Student: The target is the ribosomal silencing factor RsfS from Gammaproteobacteria: MNSYLRTANNPASHVIETLNDLKAQDVRTLDVSQQSSFTDFMVISTGSSTRHVSAIVDAIVLSAKHRGARVLGVEGQKAAEWVLIDLGDVVVHVMQRTAREFYDLERLWGMGANQQQAV

The starting binder is a nanobody: QVQLVESGGGLVQAGGSLRLSCGASGTTSSIDIMGWYRQASGKQRELVASIIRNGLTYYADSVKGRFTISRDNAKNTVYLQMNSLKPEDTAVYYCKAQGSSGGSHFEYWGQGTQVTVSS

The two are predicted to dock like this:
Amino acid sequence: MNSYLRTANNPASHVIETLNDLKAQDVRTLDVSQQSSFTDFMVISTGSSTRHVSAIVDAIVLSAKHRGARVLGVEGQKAAEWVLIDLGDVVVHVMQRTAREFYDLERLWGMGANQQQAV
Amino acid sequence: QVQLVESGGGLVQAGGSLRLSCGASGTTSSIDIMGWYRQASGKQRELVASIIRNGLTYYADSVKGRFTISRDNAKNTVYLQMNSLKPEDTAVYYCKAQGSSGGSHFEYWGQGTQVTVSS
């Protein structure tokens, strides 16, 4: 019996795998296709420090390029407090804990729909 | 210090349109999220629409398809185009901006602008 059908077949699965490999904390995937015309999925995760956030971001970007995926934009790298990576159908947020709690993107984009559980 | 000034409110008949604008003035390193909230008499303030610095948008279910949020990054100005207005849209509409500077997070609210939709 499948207990978590959303894991390996999630459209953002390569991003989630990279996040897990880099020990990102509290990985959450939200289906925002009903709330946004910009993207289909948001993947939200936490890095423990500026250096950890930067390492995660570098790994996501390199993995995407290696797979031939387009990286449409990366914003917030200098401060590495909240880095936003636009992959088109998936937008990835890599945030330090304080930024994640302050902006509370999960509340903002999760209010009208069921959230996907991260692997 | 950031100041938010809303404009564009007023009285309109049901089925009509209004365009709200909110300009941010003052010194800030980054405004990451701008949004519109509304508060009808006797009710809690509710999120209407929100936009992140990369263009990612959110809409409350009650306004999706009728309202459009947009942002002019050069002017730090957010707009709310409100079409097909209903009496239920009557409220004070508030602009909110969230951001960070030097590792500190800030949140500012405008003074509000009244929107009244008559049947």

How does it sit on the target?

Tutor: All structures and effects here are computed, not measured, and real binding may differ. Numbering is sequential along each chain, rather than by an antibody scheme.

In CDR1, D32 and I33 rest against target W82 and Y103. In CDR2, R53 reaches target E75, while L56 and Y58 cover a hydrophobic patch formed by target F38, M42, L108 and W109. In CDR3, Q98 and H105 lie along the target helix carrying F102 and Y103.

Student: Is R53L in CDR2 deleterious to binding?

Tutor: Yes, it is predicted to be deleterious. Arginine forms a salt bridge with target E75 and hydrogen bonds to the backbone of target E75 and W82. The mutant has no reliable placement, plausibly because a leucine side chain can make none of these bonds.

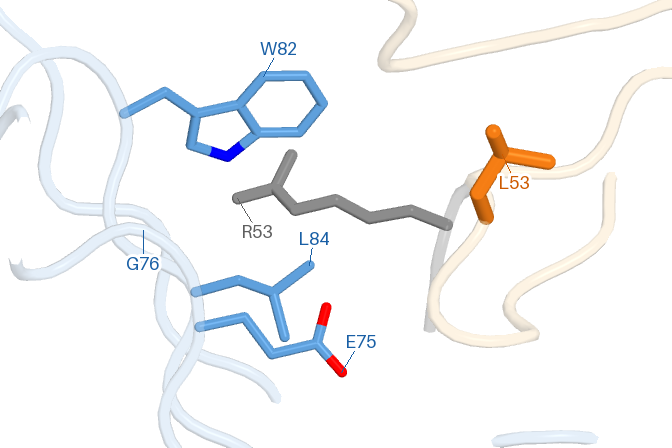
R53L near target E75 and W82, with the old side chain gray, the new one orange and target residues blue. Throughout, dashed lines are the polar contacts of just the one model drawn; the discussion ignores those that don't recur across predictions.

Student: Should I expect D32V in CDR1 to boost binding?

Tutor: No, expect a decline. Aspartate touches target W82 and Y103 and hydrogen bonds to the latter. Valine gives up that polar group, which may be why the mutant's position is uncertain.

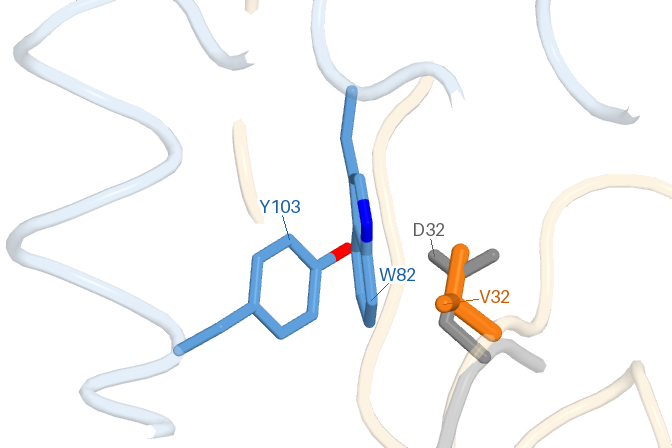
D32V beside target W82 and Y103.

Student: Briefly: N54R with L56V, both in CDR2, and binding?

Tutor: The pair impairs predicted binding. Binder N54 meets target F38 and L84, and binder L56 meets target F38, M42 and W109. A long charged residue and a shorter hydrophobic one might fit this surface poorly, but with no dependable structure and both edits together, neither can be singled out.

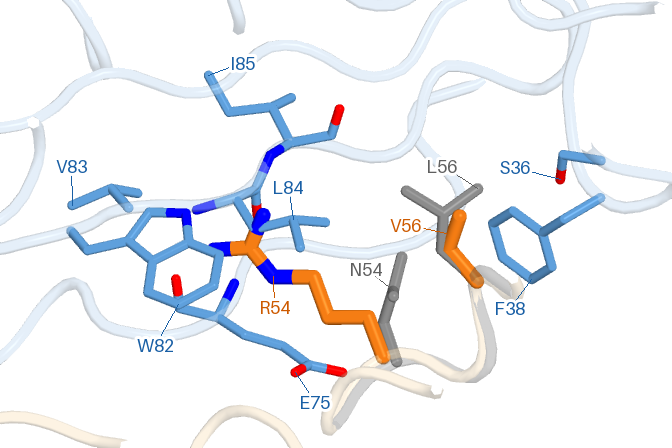
N54R and L56V overlaid on the earlier pose, near target F38, W82 and L84.

Student: Is I52T in CDR2 with S100T in CDR3 neutral as far as binding goes?

Tutor: No, it is modelled as detrimental, and the binder finds no clear seat. Binder I52 leans on target W82, whereas binder S100 only grazes target E81 and Y103. Losing hydrophobic cover on the tryptophan is a reasonable guess, though S100T could contribute.

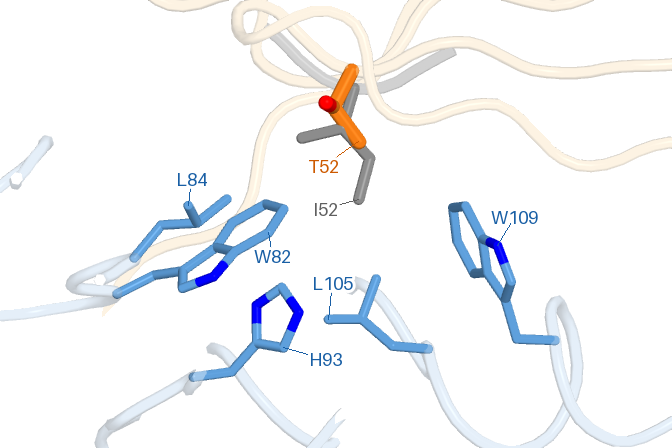
I52T overlaid on the earlier pose, near target W82, L105 and W109.

Student: Would the mutant with N54S and Q98G bind weaker than the running best, or stronger?

Tutor: Weaker, the prediction says. Serine shortens the side chain facing target F38 and L84, and glycine removes the one lying against target F102 and Y103. Either loss could explain why the complex is poorly defined.

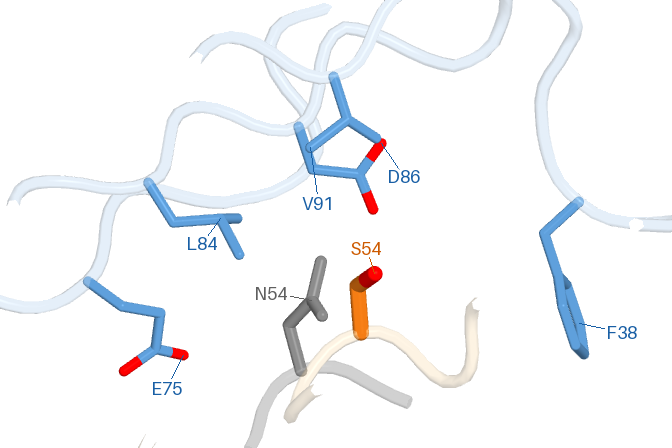
N54S near target F38 and L84.

Student: Does the binder bind better with L56R?

Tutor: No, it is expected to bind worse. Leucine suits the oily surface of target F38, M42 and W109, where a charge is probably costly to bury. The arginine cannot be placed with confidence. The starting design remains the running best.

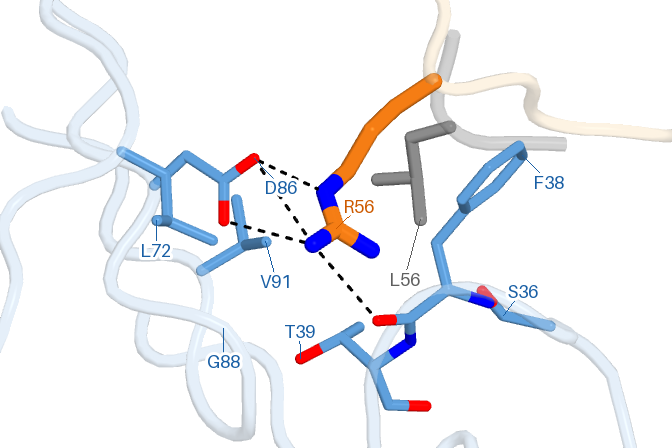
L56R near target F38, D86 and V91.

Student: Is Y58Q in CDR2 with G99A in CDR3 deleterious?

Tutor: No, it is predicted to be advantageous, and both edits enter the running best. Glutamine keeps the tyrosine's contacts with target L108 and W109 and adds a hydrogen bond to the L108 backbone. Alanine only brushes target F102 and Y103, losing glycine's backbone bond to Y103.

Meanwhile, binder S100 gains a hydrogen bond to target Y103, binder H105 gains one to target T98, and binder E107 settles against target F102. CDR3 seems to reseat itself, but the credit cannot be divided between the edits.

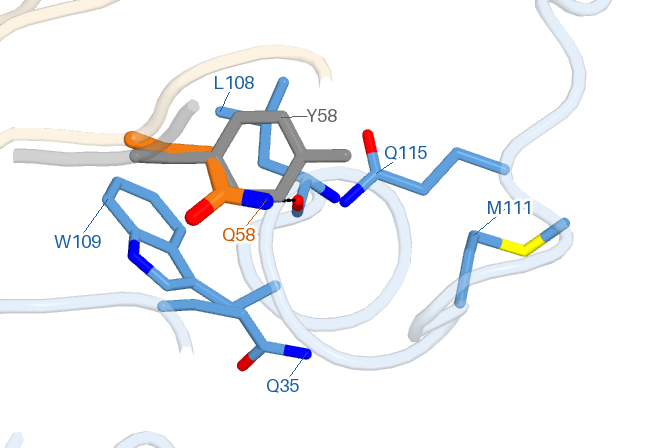
Y58Q beside target L108 and W109.

Student: Should I expect Q98Y in CDR3 to boost binding?

Tutor: No, expect a steep decline. In the running best, this glutamine lies against target F102 and Y103 and hydrogen bonds to the F102 backbone. The mutant has no trustworthy pose. Despite the aromatic neighbours, a rigid ring probably cannot reproduce that fit.

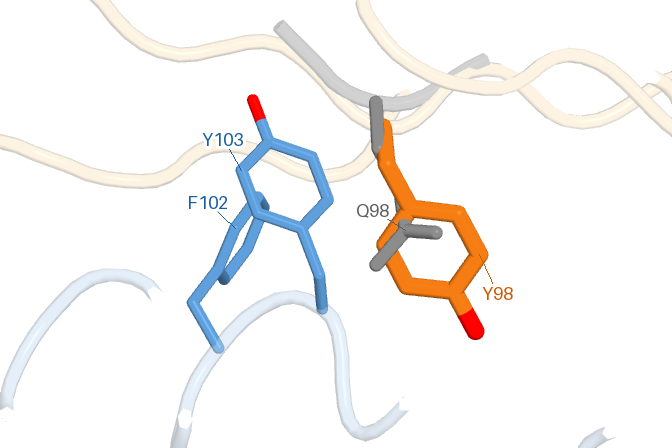
Q98Y overlaid on the earlier pose, beside target F102 and Y103.

Student: Briefly: Q98I and binding?

Tutor: It greatly impairs predicted binding, leaving the arrangement unresolved. Isoleucine offers hydrophobic surface to target F102 and Y103, but its branched side chain cannot bond to the backbone. Hydrophobicity alone appears insufficient here.

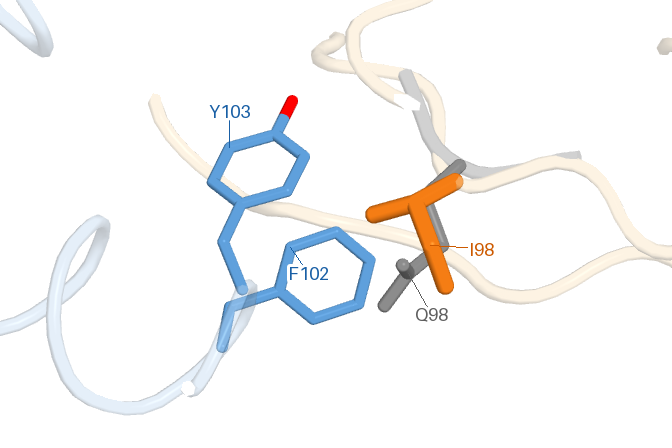
Q98I overlaid on the earlier pose, beside target F102 and Y103.

Student: Is H105L in CDR3 a neutral change?

Tutor: No, it is computed to be highly detrimental. Histidine hydrogen bonds to target T98 and touches T98, A99 and F102. Leucine instead sits against target F102 and Y103. Binder S100 also loses its bonds to target Y103, and binder G103 its backbone bond to target E81, suggesting that the disturbance spreads through the loop.

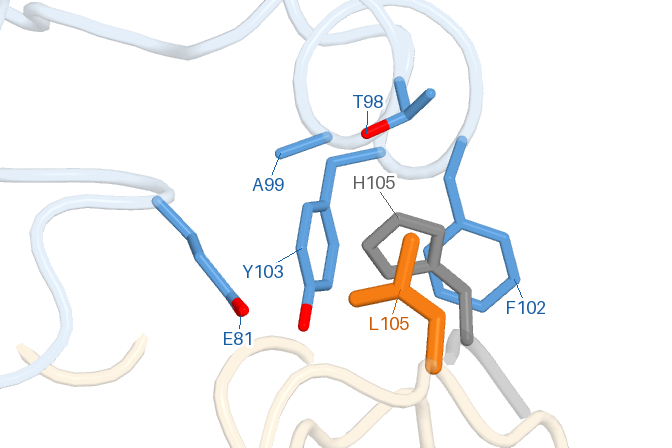
H105L near target T98, A99, F102 and Y103.

Student: Would the S100Q mutant bind weaker than the running best, or stronger?

Tutor: Much weaker, by prediction. This CDR3 serine bonds to target Y103 through both side chain and backbone. Glutamine keeps the backbone bond but turns its side chain to bond with target E81. Binder G103 loses its own bond to E81, and binder H105 leaves target T98. The longer residue seems to gain a bond at its neighbours' expense.

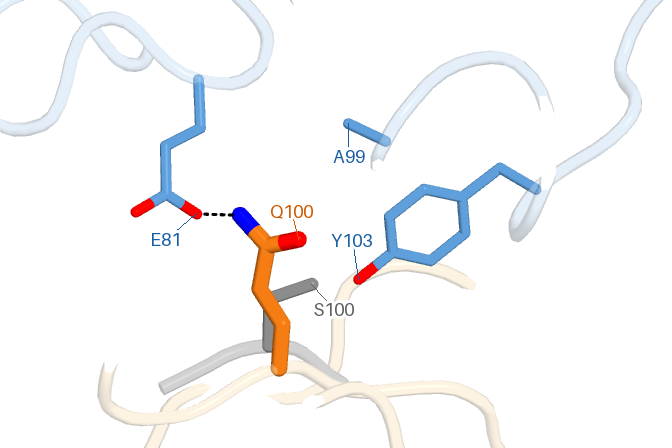
S100Q near target E81 and Y103.

Student: Does the binder bind better with Q98D?

Tutor: No, the modelled binding is far worse, with no settled pose. Aspartate is shorter, charged and unable to donate a hydrogen bond to the backbone of target F102. Together with tyrosine and isoleucine, it suggests that this site needs glutamine's particular reach and amide group.

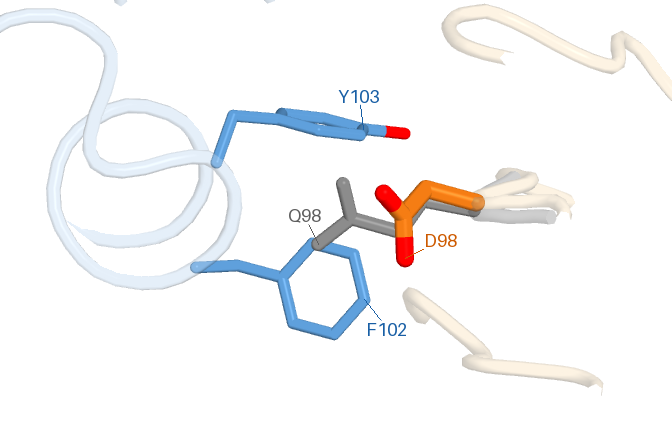
Q98D beside target F102 and Y103.

Student: Is E107H in CDR3 deleterious?

Tutor: Yes, severely so in the prediction. Glutamate rests against target F102, and the mutant cannot be positioned reliably. That contact alone does not explain so large a drop.

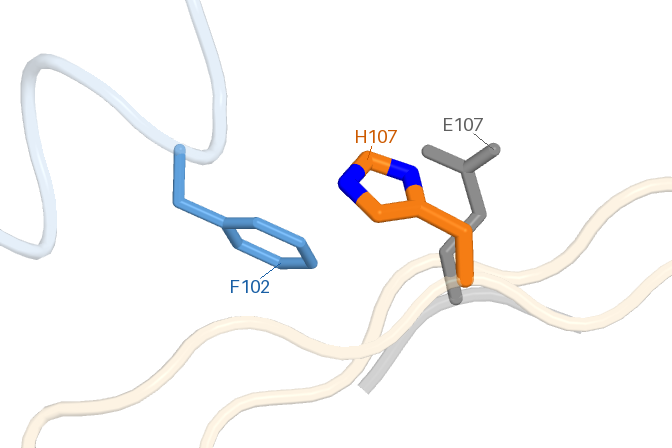
E107H overlaid on the earlier pose, beside target F102.

Student: Should I expect G55L in CDR2 to boost binding?

Tutor: Yes, a boost is expected, and G55L joins the running best. Glycine hardly reaches target F38, while leucine lies against both F38 and L84. This hydrophobic cover apparently outweighs the losses: binder I52 leaves target W109, binder N54 leaves target L84, and binder R53 loses its salt bridge to target E75.

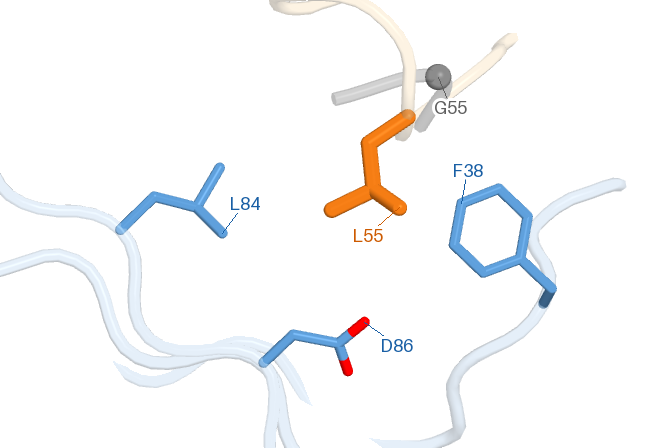
G55L beside target F38 and L84.

Student: Briefly: L56V alone and binding?

Tutor: Essentially no predicted effect, so the running best keeps leucine. Both side chains touch target F38, V91 and W109. Binder L47 and S50 gain contact with target L108, and the backbone of binder T57 bonds to target S36, perhaps offsetting CDR3's lost bonds to target E81 and T98. This tolerance casts suspicion on N54R in the earlier pair, although the surrounding design has changed.

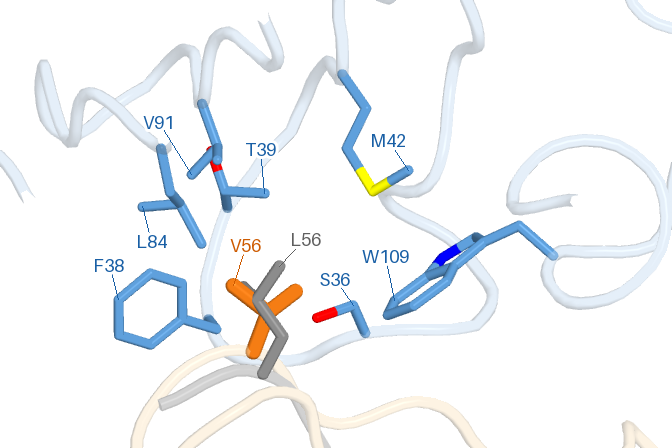
L56V among target F38, V91 and W109.

Student: Is L55R with E107F neutral for binding?

Tutor: No, it is predicted to be strongly detrimental. Arginine trades leucine's contacts with target F38 and L84 for salt bridges to target E75 and D86. Phenylalanine touches target F102, as glutamate does. Binder K64 gains a bond to the backbone of target Q34, but CDR3 loses bonds to target E81, T98 and Y103. The new salt bridges apparently do not compensate, and either edit could be responsible.

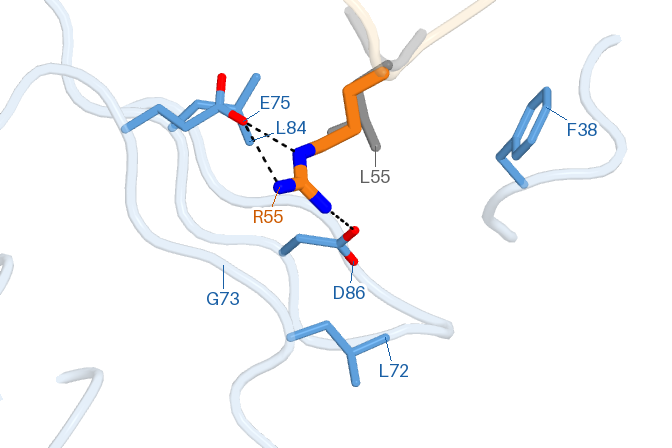
L55R near target F38, E75, L84 and D86.

Student: Would the T57D mutant, in CDR2, bind weaker than the running best, or stronger?

Tutor: Stronger, the prediction indicates, so the edit is kept. Threonine merely skims target W109. Aspartate engages a target loop, hydrogen bonding to the S36 and S37 side chains and the S37 and F38 backbone, while its own backbone bonds to S36. Hydroxyls and backbone NH groups are good partners for a carboxylate, which likely explains the gain.

Binder L47 and S50 also gain contact with target L108, and L47 with target M111. In exchange, binder R53 and L56 stop resting on target E75 and V91 respectively, and binder S100 loses its backbone bond to target Y103.

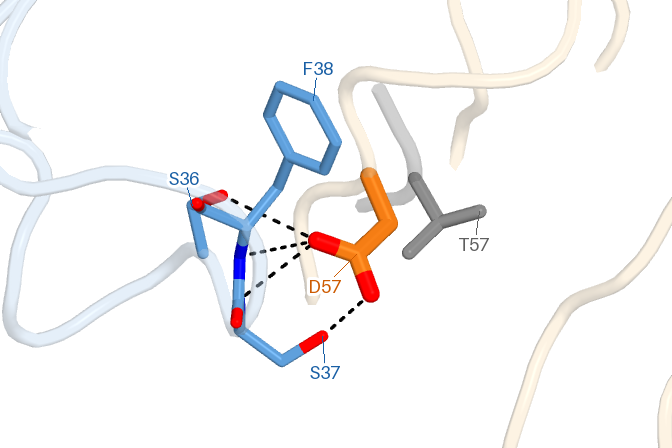
T57D beside target S36, S37 and F38.

Student: Which design is best overall?

Tutor: The one carrying G55L, T57D, Y58Q and G99A: QVQLVESGGGLVQAGGSLRLSCGASGTTSSIDIMGWYRQASGKQRELVASIIRNLLDQYADSVKGRFTISRDNAKNTVYLQMNSLKPEDTAVYYCKAQASSGGSHFEYWGQGTQVTVSS

It is predicted to bind far better than the start, with a confidently modelled interface.

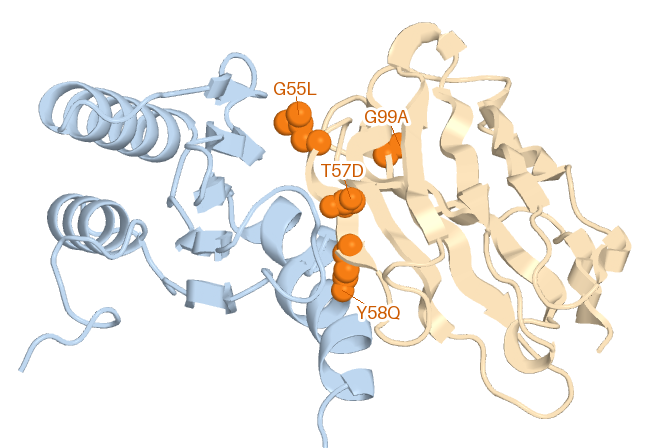
The whole final complex, with the target pale blue, the binder pale orange and side chains that differ from the start as orange spheres.

Student: What does this target want from a binder?

Tutor: The predictions favor hydrophobic cover bordered by well-placed hydrogen bonds. Binder I33, I52, L55 and L56 cover the surface around target F38, W82 and W109, with valine tolerated at 56. Around them, the favored binder residues are aspartate at 57 for the target's serine loop, glutamine at 98 for target F102 and Y103, D32 and a small S100 for bonds to target Y103, and H105 along the same helix. Binder R53 seems to matter more for its bonds to the target backbone than for its salt bridge. Binder Q58 also bonds to target backbone, though its benefit appears only together with G99A.

The predictions argue against arginine at binder position 56, against aliphatic replacements at 32, 53 and 105, and against a longer side chain at 100, histidine at 107 or replacing Q98. A new contact is favored only when it is worth more than those it displaces.